# Side-chain replacements in a minibinder against a DUF7344 domain-containing protein

## The starting interface

The starting design is a 63-residue minibinder that lays two helices against a largely helical patch of its target, a DUF7344 domain-containing protein from Natrialbaceae. All structures and outcomes here are computed, and none comes from an assay.

Target sequence: MSSDAHLGDTSERDPLYDVPPEQYEACSHPRRVYLLEILTSDTDGERGDDRHSLFDLTTELIEREEPDVPNGQARHEVRLSLLHNHLPRLADCGVIEWDAETGVELVAEPQLCPAALASLLEETPDDETDTPADDELLQRVVDPSRLRVARLVHESDGSLSLDRLATALAARDSLAPAETETAKIELHHAHLPALDAVGVLEYDPDAGLVDATPMTDAVSFIP

Starting binder: SLEELLREFDRVNAEYRRLYAEGGMTAEARAAKARAMRLEERIMPLMLRRRAEMYRRGRYRPR

This is the structural model for those sequences.
């Protein structure tokens, strides 16, 4: 039996089945990915519990985002963005509870793996001409359809045809034949080019073939 | 001034980080951390005011 026999199954084996939009929104910014990585990891710090102070979170974020000696103004701008943007947004997503004085606590397990996402951000090539910005990378990758595509490609032994990929995706959503053709068009014009542009996979539009890259493996661990 | 507080914070926080790297959370490291945190409390209102002023001028892009 080939791995392709499983590609259209929308059953309980699809880890992204019923993942709510809030989980994707939580992970759609590099700073929030690092926040979630910090909150989900074990630390031997001074805390003694699961609650993280904003001072310590800001320190840990700076170390991940800017490995050079921290600039005091940059640090405090990060803290302002936490207070006014990222912490409120994560709370609205239902993933954390927080208070400026007592700190931040994870209250729901992220359904997209923060460690895998952080590793993806860190493994992106530094070449100026070939390196997408971290927020562009996440914007293109943190999407239900595109994560499923990367997983299907990862599970395939060798090149995967556009037709087989479209059929697998359509079967998962129980699409009619016309909707399957729409899925193929979206793969060809949007999803595969976007993923190819950031190196998650290689797409040959003339041959209609998709090939894995090392980044396909990294992305497949996100679900 | 904000600039003076930022420079002092950088100095104290660097001392804290060095002490922590050398010996963990010792009494000296803890004291340096406490000083850095108090400086940050004084810095934050001034940073917020600067951000609001820059925003009114159309130069600040919050993210």
């Amino acid at each position: 039996m080939s791995s392709d026999a499983h590609l259209g199954d929308t059953s309980e084996r699809d880890p992204l089945y019923d993942v709510p939009p809030e989980q994707y929104e939580a992970c759609s910014h590099p700073r929030r990915v690092y926040l979630l990585e910090i909150l989900t990891s074990d630390t031997d710090g001074e805390r003694g519990d699961d609650r993280h102070s904003l001072f310590d979170l800001t320190t840990e974020l700076i170390e991940r985002e800017e490995p050079d000696v921290p600039n005091g103004q940059a640090r405090h701008e990060v803290r302002l963005s936490l207070l006014h943007n990222h912490l409120p947004r994560l709370a609205d997503c239902g993933v954390i509870e927080w208070d400026a004085e007592t700190g931040v606590e994870l209250v729901a397990e992220p359904q997209l793996c923060p460690a895998a996402l952080a590793s993806l951000l860190e493994e992106t090539p530094d070449d100026e001409t070939d390196t997408p910005a971290d927020d562009e990378l996440l914007q293109r990758v943190v999407d239900p359809s595109r994560l499923r595509v990367a997983r299907l490609v990862h599970e395939s032994d060798g090149s995967l045809s556009l037709d087989r990929l479209a059929t697998a995706l359509a079967a998962r959503d129980s699409l009619a034949p016309a909707e399957t053709e729409t899925a193929k068009i979206e793969l060809h014009h949007a999803h595969l080019p976007a993923l190819d542009a950031v190196g998650v996979l290689e797409y040959d539009p003339d041959a209609g073939l998709v090939d894995a890259t090392p980044m396909t493996d990294a992305v497949s661990f996100i679900p | 001034s904000l600039e003076e507080l930022l420079r002092e914070f950088d100095r104290v926080n660097a001392e804290y980080r060095r002490l922590y790297a050398e010996g963990g959370m010792t009494a000296e490291a803890r004291a340096a951390k406490a000083r850095a945190m108090r400086l940050e409390e004084r810095i934050m209102p001034l940073m917020l005011r600067r951000r609001a002023e820059m925003y009114r001028r159309g130069r600040y892009r919050p993210r």

On binder helix 1, Leu6 rests against target Gly72 and Gln73, and Phe9 against Phe55, Arg75 and His76. Binder Asp10 hydrogen-bonds to the Gly72 backbone, and Arg17 pairs with target Glu63.

On helix 2, Lys33, Ala36 and Met37 gather around target Phe55, with Lys33 also pairing with Asp56. Binder Glu40 engages target Arg75, His76 and Arg79. Farther along, Ile43, Met44, Met47 and Arg51 cover the target's surface from His76 to Leu80.

## Helix 1 and the surface around target Phe55 and Arg75

Step 1. Y20M, compared with the starting design, is predicted to leave affinity about the same. Neither side chain makes a lasting contact with the target, which probably explains the tolerance. Binder Leu48 gains a contact with target His84, but the replacement is not kept.

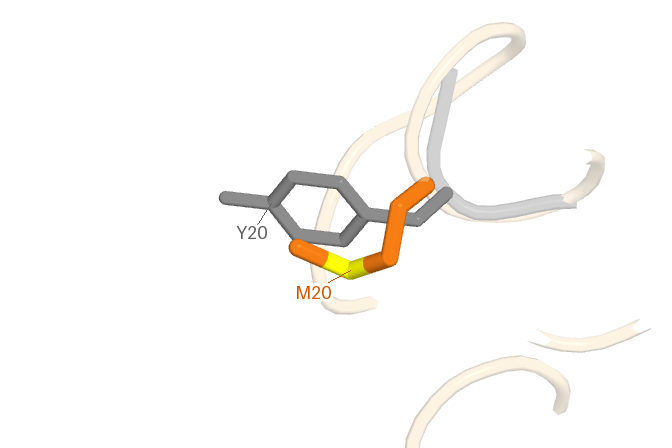
Y20M, with the old side chain in gray and the new in orange; target residues, blue in close-ups, are too distant to be drawn. Here and below, any dashes link polar atoms that lie close in one sampled model; the description keeps to bonds found in a majority of the models.

Step 2. For the N13F variant, the modelled interface binds better. Asn13 only grazes target Phe55 and Arg75, whereas phenylalanine settles against both. The larger ring plausibly fills space beside an aromatic neighbour and the flat face of an arginine. Binder Leu48 also picks up target Leu80. This design becomes the running best.

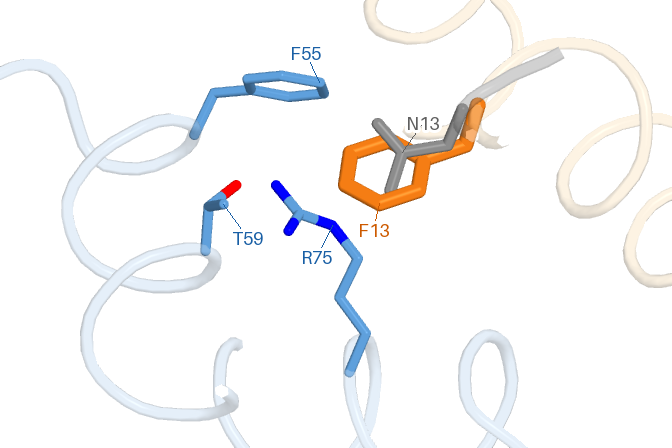
N13F beside target Phe55, Thr59 and Arg75.

Step 3. With E40T, predicted binding deteriorates sharply relative to the running best. Glu40 forms salt bridges with target Arg75 and Arg79 and a hydrogen bond with His76. With threonine the binder adopts another pose, in which Thr40 meets the backbone of target His189 and lies against Ala190. In this sequence, the acidic side chain seems to help hold the binder at its site, and Glu40 stays.

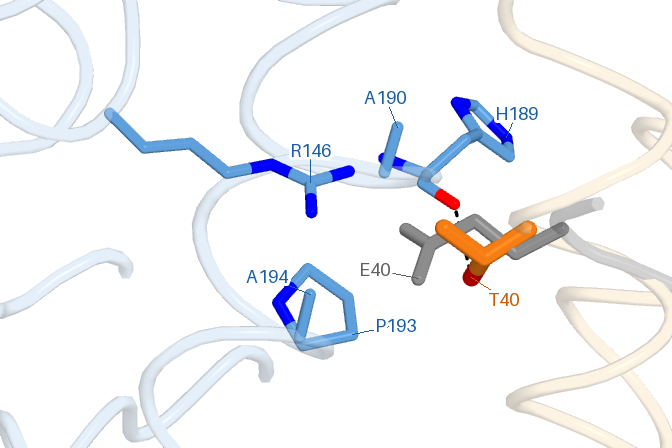
E40T near target His189 and Ala190, with the old binder laid onto the new pose.

Step 4. What R17K does is reduce predicted binding. Lysine keeps the salt bridge that arginine makes with target Glu63, so the contacts do not explain the loss. Arg17 is retained.

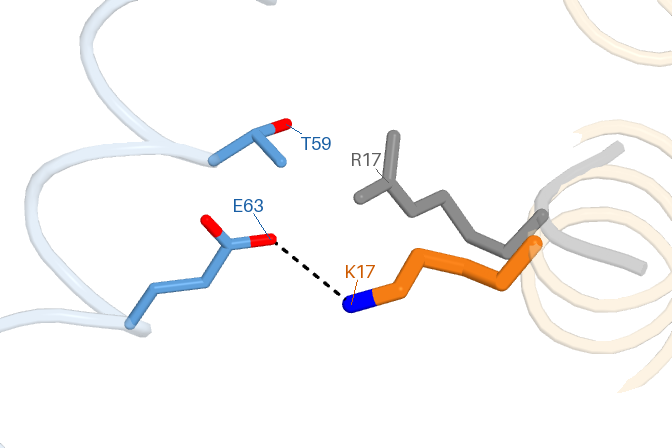
R17K with target Thr59 and Glu63.

Step 5. F9Y leaves the binder's computed hold on the target looser than that of the running best. Phe9 touches target Phe55, Gly72, Arg75 and His76. Tyrosine keeps Gly72 and His76 and hydrogen-bonds to Arg75, but gives up Phe55. Binder Glu40 gains a contact with Phe55 while losing its hydrogen bond to His76, and binder Met44 loses His76 as well. Accommodating the hydroxyl may unsettle these neighbours, and the replacement is dropped.

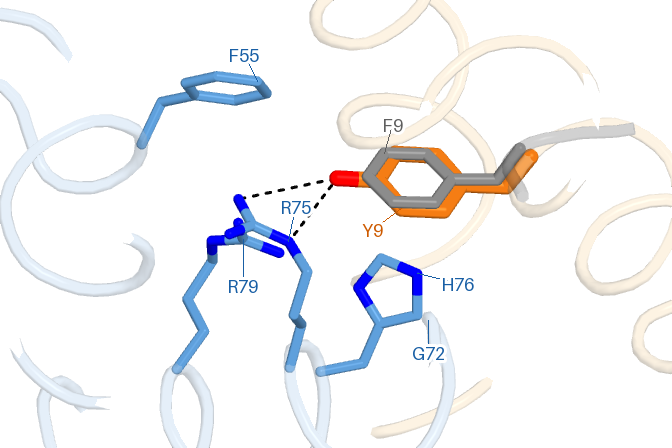
F9Y among target Phe55, Gly72, Arg75 and His76.

Step 6. M37E, compared with the running best, is predicted to enhance affinity. Both side chains lie against target Phe55, so no new contact accounts for the gain. One possibility is that an added negative charge suits a site containing target Arg75 and Arg79. M37E joins N13F in the running best.

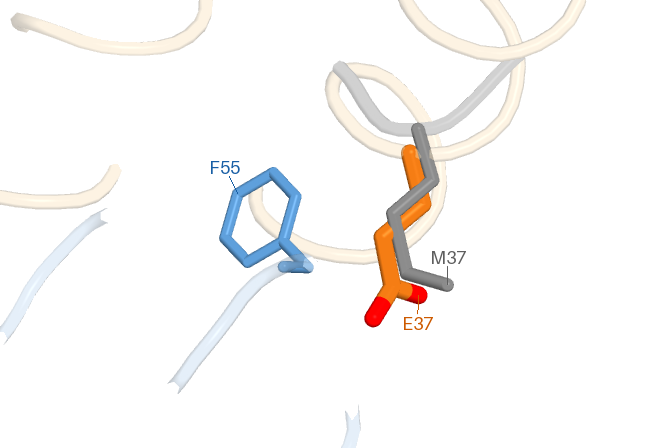
M37E beside target Phe55.

## Along helix 2, and position 12 of helix 1

Step 7. For the R51L variant, the interface is expected to bind better. In the running best, Arg51 forms a salt bridge with target Glu77, and leucine instead rests against that residue. Binder Met47 shifts from Glu77 to Gln73, and Asp10 loses its bond to the target's Gly72 backbone. A compact nonpolar side chain may serve better here than a flexible ion pair, although the contacts leave the cause uncertain. R51L is carried forward.

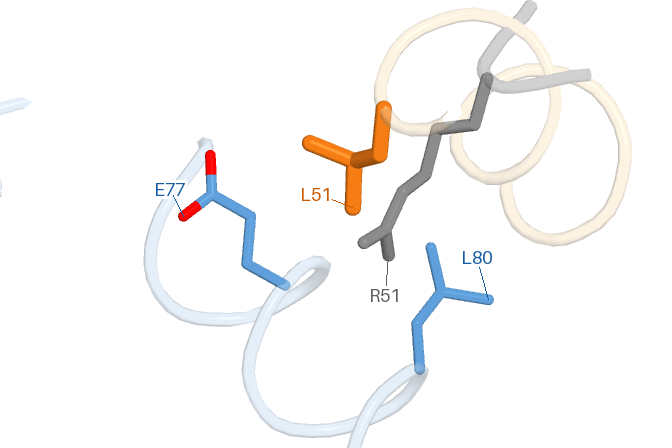
R51L with target Glu77 and Leu80.

Step 8. With E37W, modelled binding deteriorates greatly relative to the running best. Glu37 sits against target Phe55, but the tryptophan variant cannot be placed reliably on the target. The bulk of the indole, the loss of negative charge, or both could be responsible. Glu37 remains.

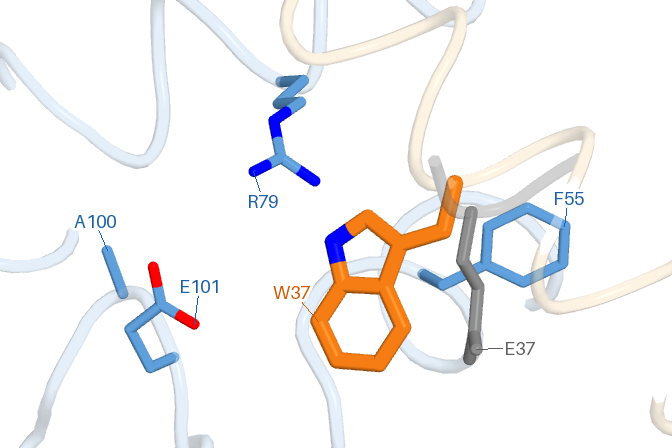
E37W with target Phe55, Arg79, Ala100 and Glu101.

Step 9. The effect of V12A is to leave predicted binding much as it was. Neither valine nor alanine touches the target consistently, so trimming this helix 1 side chain presumably takes nothing from the interface. The running best keeps Val12.

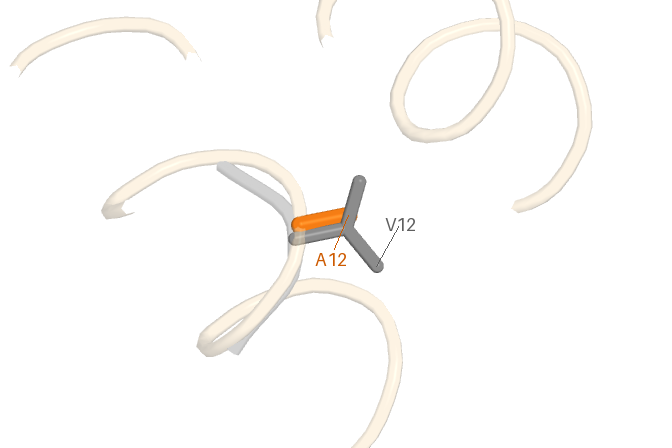
V12A, with no target residue near enough to draw.

Step 10. E37F+E40K leaves the binder's modelled hold far looser than that of the running best. The two glutamates' contacts with target Phe55, Arg75, His76 and Arg79 vanish as the binder changes pose. Phe37 now meets target Leu112 and Cys113, while Lys40 reaches Cys113 and the target's C-terminal Phe221, Ile222 and Pro223. Removing two acids and adding a base probably disfavours the arginine-bearing site, but this step cannot apportion the loss. Neither replacement is kept.

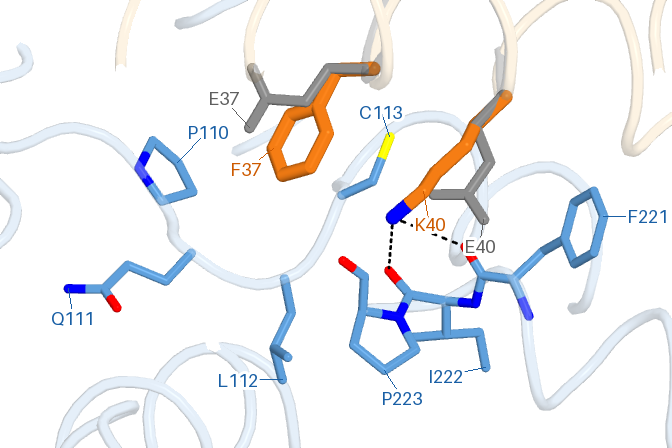
E37F+E40K near target Leu112, Cys113 and Phe221, with the old binder laid onto the new pose.

## Facing target Asp56 and Leu80

Step 11. K33T, compared with the running best, is predicted to reduce affinity severely. Lys33 lies along target Phe55 and forms a salt bridge with Asp56, a double role suited to a long hydrocarbon chain with a charged tip. Threonine is short and neutral, so it likely fills neither role, and the variant has no dependable pose. It is set aside.

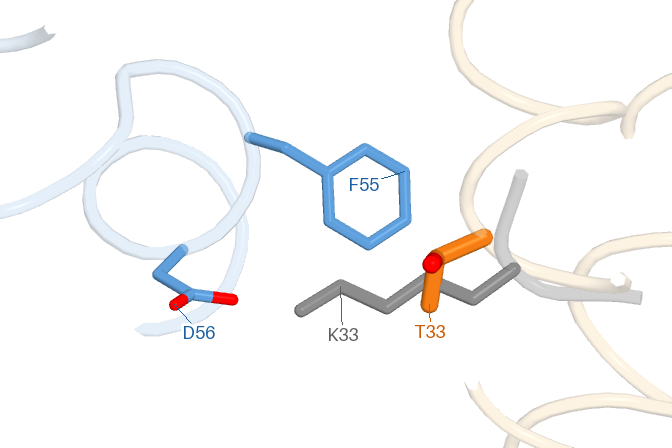
K33T with target Phe55 and Asp56.

Step 12. For the K33L+L48F variant, the computed interface binds far worse. In the running best, Lys33 engages target Phe55 and Asp56, and Leu48 touches target Leu80 and His84. After the replacements, the binder's placement is uncertain. Loss of the lysine's charge would fit the K33T result, although a cost from the larger ring at position 48 cannot be excluded. Both are discarded.

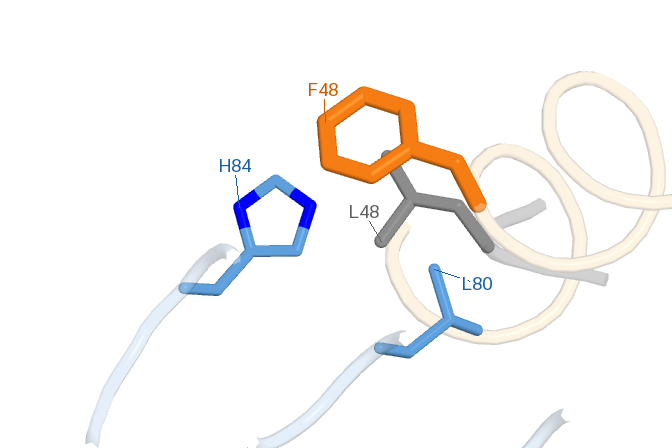
L48F with target Leu80 and His84.

Step 13. With K33F, expected binding deteriorates steeply, and again no reliable pose emerges. An aromatic ring could in principle stack with target Phe55, but it cannot form a salt bridge with Asp56. Small polar, aliphatic and aromatic residues at position 33 all accompany large losses, which suggests that the positive charge matters. Lys33 stays.

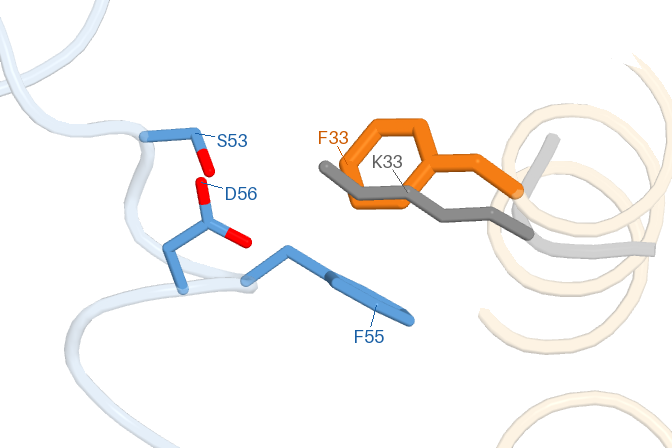
K33F with target Ser53, Phe55 and Asp56.

## Around target His76

Step 14. What M47V does is weaken predicted binding greatly. Met47 spans target Gln73, His76 and Leu80, while valine reaches only the latter two. Binder Leu6 and Phe9 lose contact with His76, and Glu40 loses its hydrogen bond to it. New contacts from binder Asp10 to the Gly72 backbone and from Phe13 to Asn71 evidently do not compensate. The short, branched side chain may alter how both helices sit, and Met47 is retained.

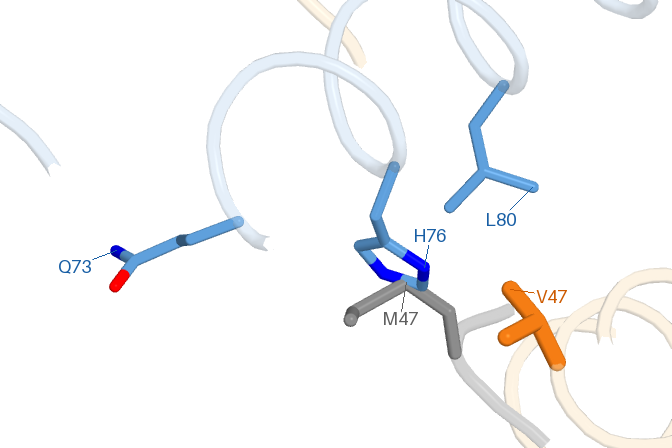
M47V with target Gln73, His76 and Leu80.

Step 15. F9Y+E40G leaves the binder's computed hold about as it was. Gly40 gives up both arginine salt bridges and only brushes target His76, while Tyr9 lies against Gly72, Arg75 and His76 and hydrogen-bonds to Arg75. Binder Leu6, Asp10 and Phe13 gain contacts around target Asn71 and Gly72, whereas Leu6 loses His76, Arg17 loses Glu63, and positions 9 and 36 lose Phe55.

F9Y alone is unfavourable in step 5, so glycine may be making room for the hydroxyl, though the surrounding sequence has also changed since then. The pair is not carried forward.

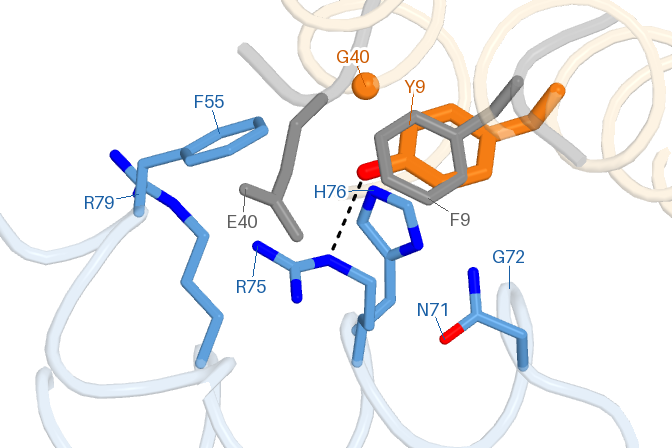
F9Y+E40G among target Phe55, Gly72, Arg75, His76 and Arg79.

Step 16. E40K, compared with the running best, is predicted to cut affinity sharply. The glutamate's bonds to target Arg75, His76 and Arg79 disappear, and the binder moves to a pose with Lys40 against target Phe221. Repulsion from the two arginines is a likely cause. E40K thus produces a large loss even without the E37F of step 10, and it is rejected.

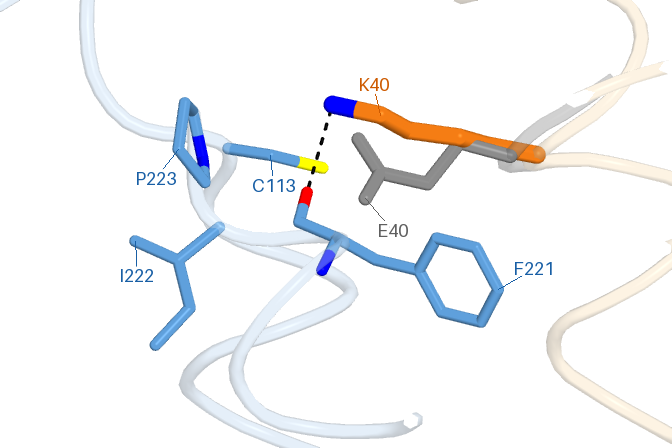
E40K near target Cys113 and Phe221, with the old binder laid onto the new pose.

Step 17. For the E37K+E40D variant, the modelled interface binds far worse. Lys37 still touches target Phe55, and Asp40 keeps the bonds to His76 and Arg79 but lacks the salt bridge to Arg75. Helix 1 gains contacts at target Asn71 and Gly72, while binder Leu6 loses His76 and Met47 loses Gln73. The charge reversal and the shorter acid could each contribute, and neither is adopted.

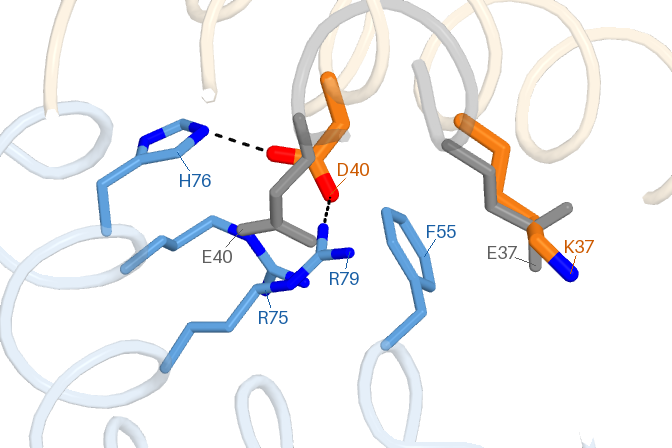
E37K+E40D with target Phe55, Arg75, His76 and Arg79.

Step 18. With E40T+L48A, predicted binding improves relative to the running best. Thr40 lacks the glutamate's salt bridges but keeps the hydrogen bond to target His76 and the packing against His76 and Arg79. Ala48 retains target Leu80 and releases His84. Binder Leu6 and Phe9 gain Gly72 and Asp10 bonds to Asn71, while Leu6 leaves His76, and Phe9 and Ala36 leave Phe55. Both replacements are kept, and neither can be credited alone.

The contrast with E40T in step 3 points to context, since M37E, R51L and L48A are all absent there. Here binder Glu37 forms a salt bridge with target Arg79 and may take over part of the role of Glu40.

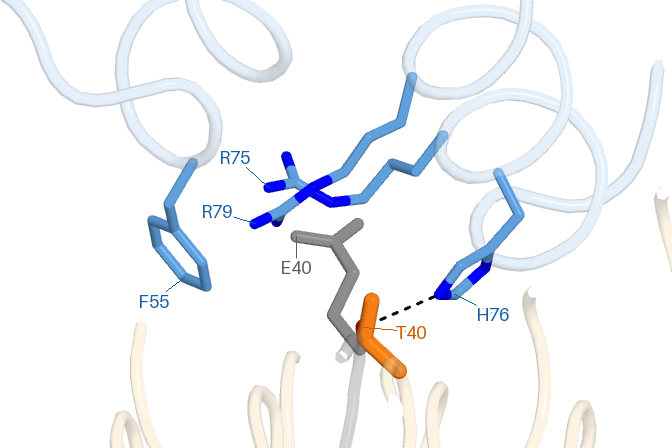
E40T with target Phe55, Arg75, His76 and Arg79.

## The whole interface

The best design overall is N13F+M37E+E40T+L48A+R51L. It is predicted to bind far better than the start, and its interface is modelled with confidence.

Final binder: SLEELLREFDRVFAEYRRLYAEGGMTAEARAAKARAERLTERIMPLMARRLAEMYRRGRYRPR

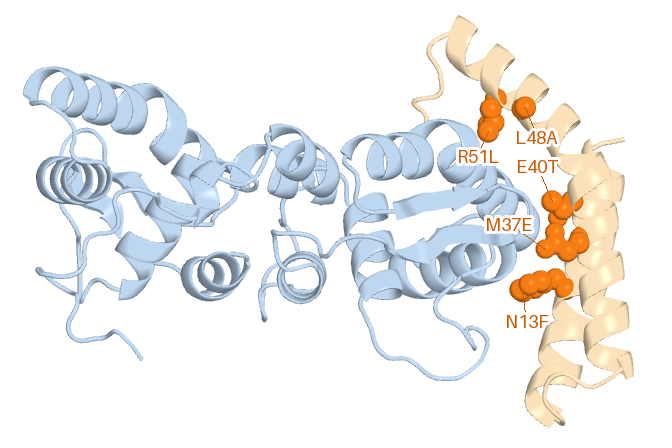
The final complex, with the target in pale blue, the binder in pale orange and side chains that differ from the start as orange spheres.

On binder helix 1, the predictions favour phenylalanines at positions 9 and 13, which together cover target Phe55, Asn71, Gly72, Arg75 and His76. Leu6, Asp10 and Tyr16 add contacts but are untested, and arginine is preferred to lysine at 17. On helix 2, Ile43, Met44 and Met47 supply a nonpolar surface for target His76 and Leu80, and leucine is preferred to arginine at 51.

The favoured charges complement the target's: lysine at binder position 33 for Asp56, and glutamate at 37 near Arg79. Position 40 suits glutamate or, in the company of Glu37, Ala48 and Leu51, a threonine that hydrogen-bonds to target His76. The predictions argue against neutral residues at 33, tryptophan at 37, lysine at 40, valine at 47, and tyrosine at 9 as a lone replacement.